The binder covered a patch of rubrerythrin, from Eubacteriales, where several helices meet loops. That surface mixes tyrosines, prolines and other nonpolar side chains with polar groups and exposed backbone.

Target sequence: MDYTYEWIYPNPKQLQNSINLIGKSIESEKKDSMFYQWLIDNIPVGELSSKEVNEIKGIIESIRDDELRHNQMYKNMYFQITGMKIQPEEEAFVPPSSFKDGIADAMMGELNAVKTYREIMGGLPSLYYRDQVFNILSDELRHGNLYNYIYTLVSVG

Starting minibinder, 67 residues: DDEDEMFSDDDPPEQIRQVFEQGIDYLKKYYPEEAKKEIEELEKLFEKDPKKATRLAYRLIYRYSKQ

The two are predicted to dock like this:
Amino acid sequence: MDYTYEWIYPNPKQLQNSINLIGKSIESEKKDSMFYQWLIDNIPVGELSSKEVNEIKGIIESIRDDELRHNQMYKNMYFQITGMKIQPEEEAFVPPSSFKDGIADAMMGELNAVKTYREIMGGLPSLYYRDQVFNILSDELRHGNLYNYIYTLVSVG
Amino acid sequence: DDEDEMFSDDDPPEQIRQVFEQGIDYLKKYYPEEAKKEIEELEKLFEKDPKKATRLAYRLIYRYSKQ
């Protein structure tokens, strides 16, 4: 039994899992972009004041911009470690059944990403990459809370 | 792409060496015969370009982990 050698963080045994999860985030880019645009285009304007519509639109656009930046960060990490570039998958976009359902889906997706991105950190070889992924996952947590706020604005409690 | 590195300009050289040596130790433990020549070349490269040698060491770990 060999207990004398054991990897401390970062853990090279987890590297493949981290890279696979990063790759999945890159592959979903096109579908995600269509989803953000659909949300913006389907804000229920007849049920909200113009001020509320503008606030919701600004929030979703800010989240979209953050997600584009996060995607580029993951593409850079993926290339630096693998030497390869990964292409976003061509996926059919299926719109949500309503704006409210779409916001709920977005909220849950952001919160699930926090969990996934914490797993990514475990196998990354440098503190610099770990810090970058922490910045990404902390933004995902903020985004989940913003979608919950939007959900409240378009529903009664 | 060439400007995106695993380490920032502010990372201390000792951290880079620690991460490199951990990667090399992993290769020596799990792929000692397969990676023998590459390990020697990475150790030489480290003296000239520590960040690049470390990046390439982990790229090598990734490639072997897929086999």

Every structure here was modelled, and every verdict on binding came from a prediction, not an experiment. Each round made one swap in the parent, meaning the best design so far.

The first round tried R55Y in the binder's third helix, where arginine hydrogen-bonded to and lay against target Q80. The variant ranked far worse. Tyrosine only grazed Q80, suggesting that a rigid ring could not reproduce the reach and hydrogen bonding of arginine.

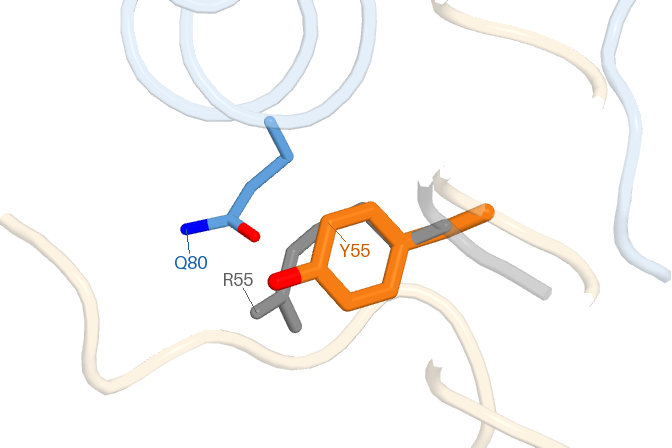
R55Y beside target Q80, with the old side chain gray, the new one orange and target residues blue. Only one of the repeated predictions is pictured each time, with dashes for its possible hydrogen bonds; the discussion ignores those that don't recur across predictions.

D1Q changed the binder's first residue, which had no lasting contact with the target. It was predicted to be harmless, though no improvement. Glutamine found no steady partner either, and new contacts from binder K29 and Y30 to target E6 brought no net benefit.

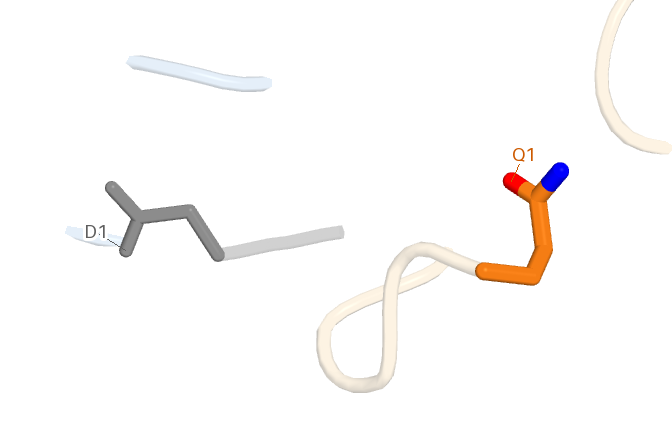
D1Q, with the old binder laid onto the new pose and no target residue close enough to draw.

V19W replaced a first-helix valine that rested on target P125. This was predicted to destabilize the complex severely. The model could no longer place the binder with confidence, so crowding by the large indole was only a plausible guess.

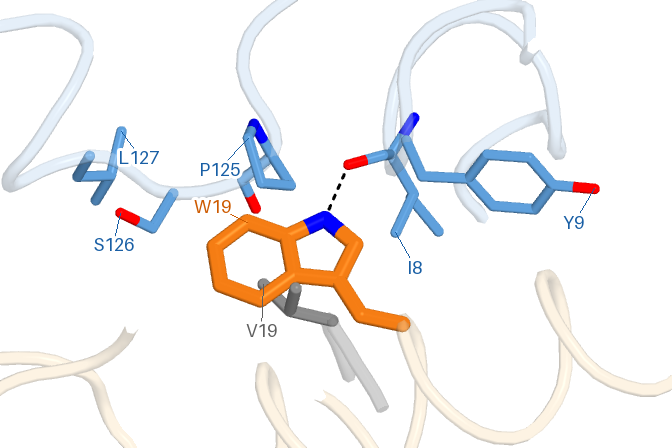
V19W near target I8, Y9, P125, S126 and L127.

Y58F removed the hydroxyl from a third-helix tyrosine that lay against target P12 and P125. The design ranked better and became the parent. The binder shifted, with F58 now meeting target P125, S126 and Y129, and binder E3 forming a salt bridge to target K85. Without a polar tip to accommodate, the ring may have settled more easily among the proline and tyrosine rings.

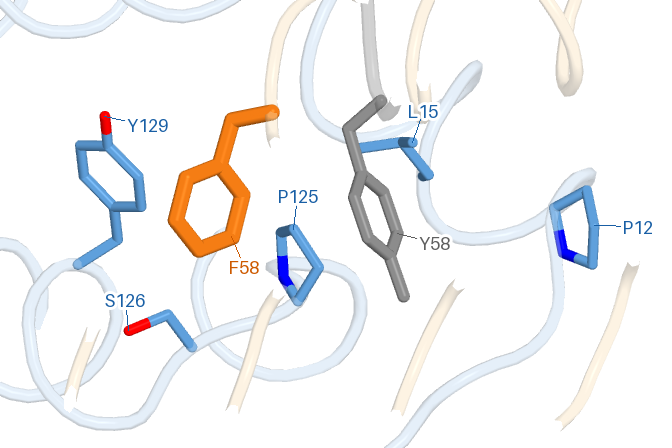
Y58F among target P12, L15, P125, S126 and Y129.

Next came D4M in the binder's N-terminal loop, where aspartate now touched target F79. The prediction was that it harmed binding. Methionine reached target N76, M77, Y128 and Y129, but binder Q22 lost its hydrogen bond to target S126, and binder D25 lost one to target Y9. The local gain may have come at the first helix's expense.

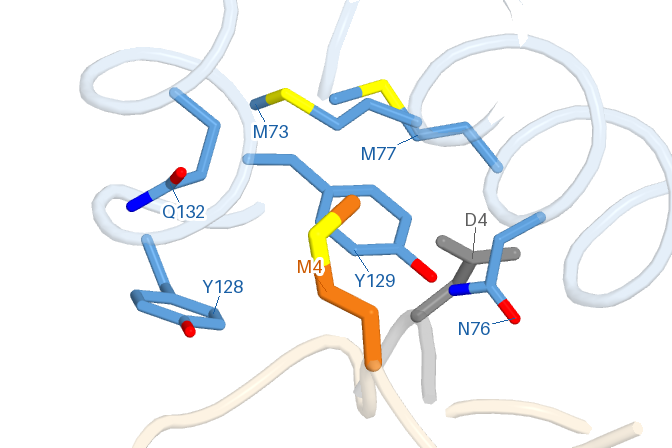
D4M near target N76, M77, Y128 and Y129, with the old binder laid onto the new pose.

F7Y added a hydroxyl to a loop phenylalanine that leaned on target Y128. The ranking hardly moved, and the parent stayed. Tyrosine made the same contact, so the shared ring probably did the work.

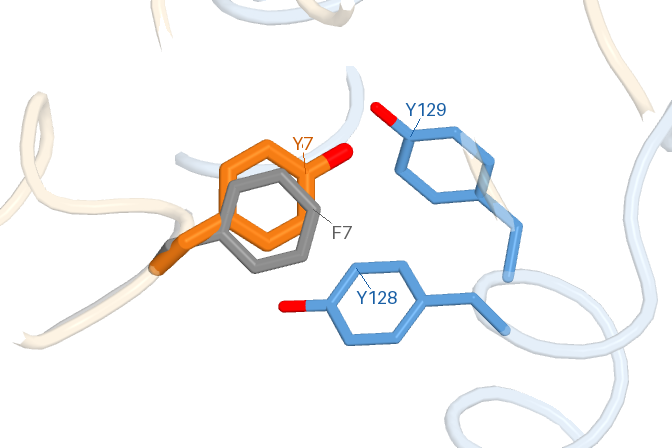
F7Y beside target Y128 and Y129.

E3Y replaced the loop glutamate that was paired with target K85. The swap was predicted to stabilize the complex and was carried forward. Tyrosine nestled against target K75, F79 and K85 and hydrogen-bonded to the backbone of target I86, while binder D2 and D4 gained backbone hydrogen bonds to target Q72 and N76. Lysine stems offer greasy surface to a ring, and this anchoring likely outweighed an exposed salt bridge.

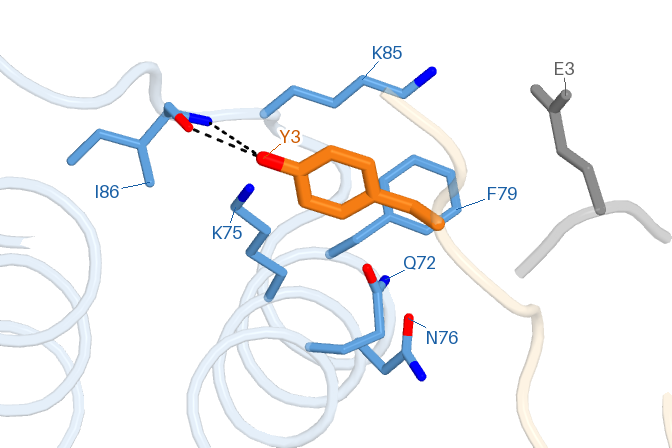
E3Y near target K75, F79, K85 and I86, with the old binder laid onto the new pose.

Y3F then took the hydroxyl off that tyrosine, with its three packing partners and its bond to target I86. This version ranked worse. The ring kept all three partners, but the I86 bond vanished, as did the newly gained bonds from binder D2 and D4. The hydroxyl apparently helped hold the whole loop in place.

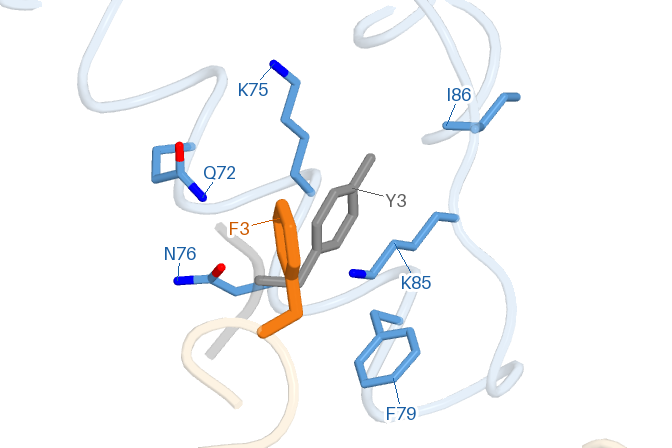
Y3F near target K75, F79, K85 and I86.

Y30N altered a first-helix tyrosine that lay along target Y9 through P12 and hydrogen-bonded to the backbone of Y9 and N11. It was predicted to be very harmful. Asparagine held no steady contact, the binder moved, and binder Y3 left target K75 and F79. The shorter side chain presumably lacked both the reach and the flat surface this loop required.

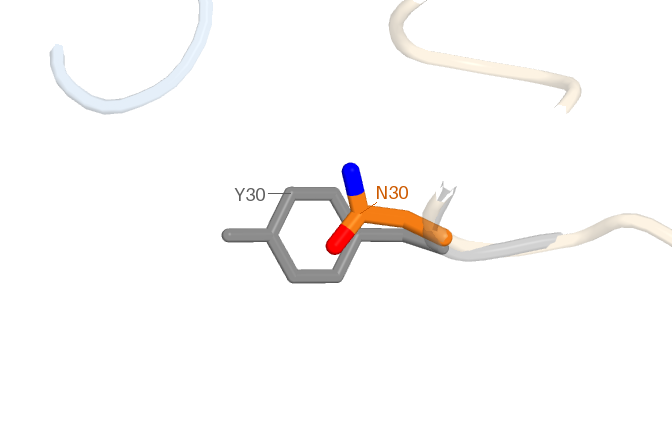
Y30N, with the old binder laid onto the new pose and no target residue close enough to draw.

D4S shortened the aspartate, which by now rested on target N76 and used its backbone to hydrogen-bond to target N76 and Q80. The result ranked far below the parent. Serine only brushed the target, the pose changed, and binder Y3 lost its bond to target I86. Although the original bonds came from the backbone, the side chain seemed to help position them.

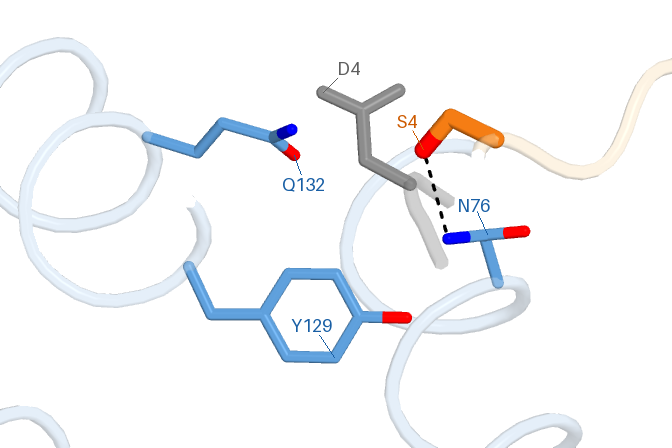
D4S near target N76, Y129 and Q132, with the old binder laid onto the new pose.

Y3D put an acid in place of the tyrosine spanning target K75, F79, K85 and I86. This was expected to destabilize the complex. Despite the nearby lysines, aspartate found no steady partner, and binder D2 and D4 again lost their bonds to target Q72 and N76. Charge alone appeared a poor substitute for a ring tipped with a hydroxyl.

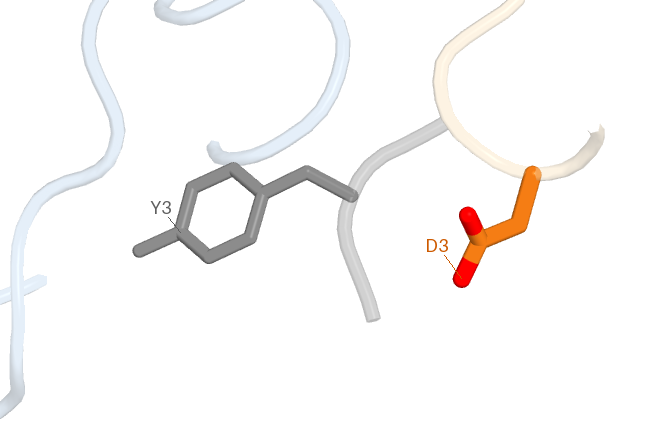
Y3D, with the old binder laid onto the new pose and no target residue close enough to draw.

Q22E charged a first-helix glutamine that hydrogen-bonded to target S126 and the backbone of target L127. Predicted to be helpful, it gave the new parent. Glutamate kept both bonds and also touched target Y9, while binder F7 gained a backbone hydrogen bond to target Y128. A carboxylate may have been the stronger acceptor for a serine hydroxyl and a backbone NH.

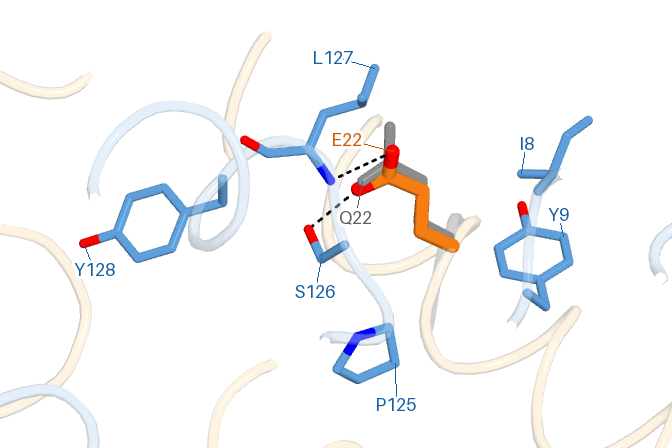
Q22E near target Y9, S126, L127 and Y128.

D4N removed the charge from the aspartate lying on target N76, whose backbone bonded to target N76 and Q80. It ranked level with the parent and was not adopted. Asparagine preserved all those contacts. Given the serine and methionine results, a compact polar side chain of this shape seemed to matter more than charge.

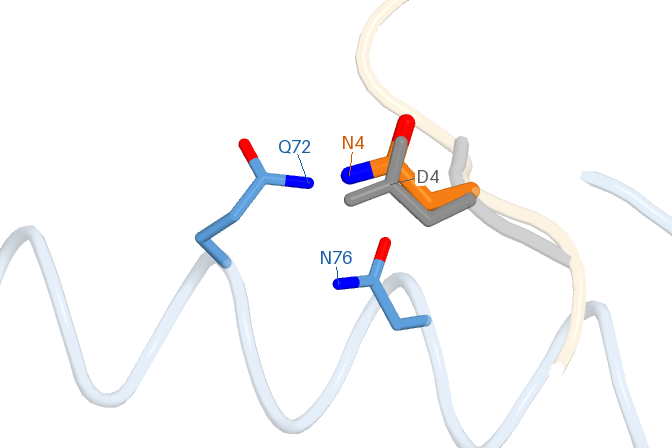
D4N beside target Q72 and N76.

With Y62H, a smaller ring replaced the third-helix tyrosine that covered target I19, I81, T82 and M84. The swap was predicted to be harmless, leaving the parent in place. Histidine lost only M84, so it probably still covered enough of this mostly nonpolar patch.

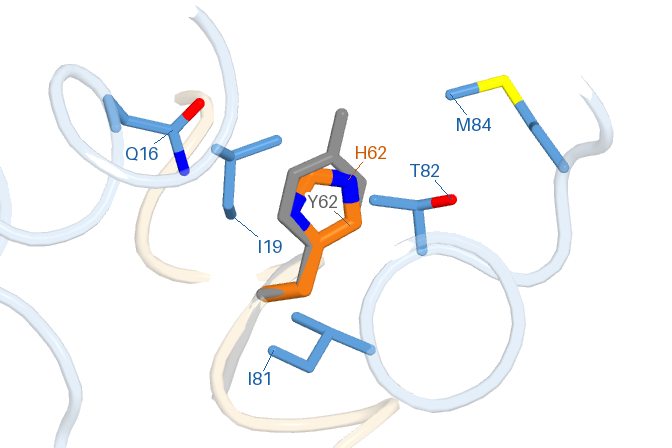
Y62H among target Q16, I19, I81, T82 and M84.

R59T changed a third-helix arginine that hydrogen-bonded to the backbone of target F79 and Q80 and touched target G83. The design ranked worse. Threonine bonded to the backbone of Q80 and I81 instead, without the G83 contact. Arginine's length and positive charge likely suited the carbonyls at the end of this target helix better.

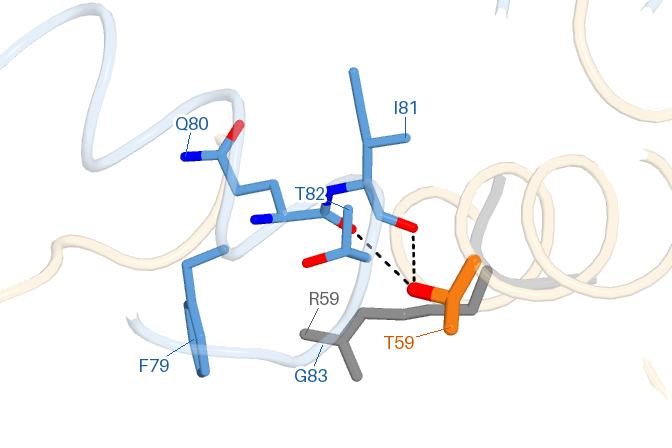
R59T near target F79, Q80, I81, T82 and G83.

M6N replaced a loop methionine lying across target Q80, Y128 and Y129. Predicted stability was essentially unchanged, and the swap was not kept. Asparagine made just a backbone hydrogen bond to Q80, but binder D1 gained a salt bridge to target K85. Rearrangement of the loop may have offset the lost packing.

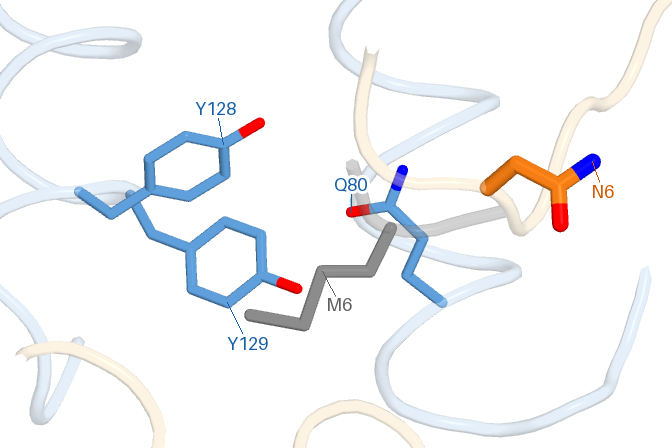
M6N near target Q80, Y128 and Y129.

V19L added one carbon to the valine, which in this parent touched target Y128. It was predicted to destabilize the complex greatly. Leucine still met Y128, but binder M6 lost target Y128 and Y129, and binder F7 lost its backbone bond to Y128. Together with the tryptophan result, this suggested a tight space, where even a little extra bulk could displace the binder's loop.

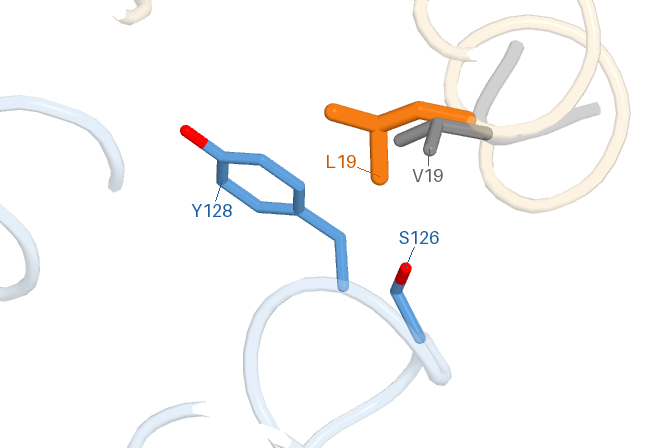
V19L beside target S126 and Y128.

The best design carried Y58F, E3Y and Q22E. It ranked far better than the start and had a confidently predicted interface.

Final sequence: DDYDEMFSDDDPPEQIRQVFEEGIDYLKKYYPEEAKKEIEELEKLFEKDPKKATRLAFRLIYRYSKQ

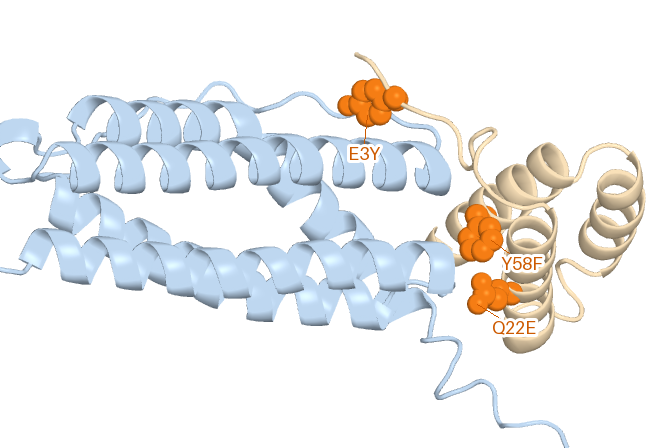
The whole final complex, with the target pale blue, the binder pale orange and the side chains changed from the start as orange spheres.

For this target, the predictions favored anchoring the binder's loop with tyrosine at position 3, supplying both a ring for target K75, F79 and K85 and a hydroxyl for the I86 backbone. Aspartate or asparagine suited binder position 4, against target N76. In the first helix, they favored a small valine at 19 beside target Y128, glutamate at 22 for target S126 and L127, and tyrosine at 30 along target Y9 through P12. In the third, they favored phenylalanine at 58 against target P125 and Y129, and arginine at 59 for the backbone around target Q80. Arginine also beat tyrosine at 55 in the starting pose.

Binder positions 1, 6, 7 and 62 each tolerated the one alternative tried. The changes predicted to be worth avoiding were extra bulk at 19, serine or methionine at 4, loss of the hydroxyl or ring at 3, and short replacements at 30 and 59.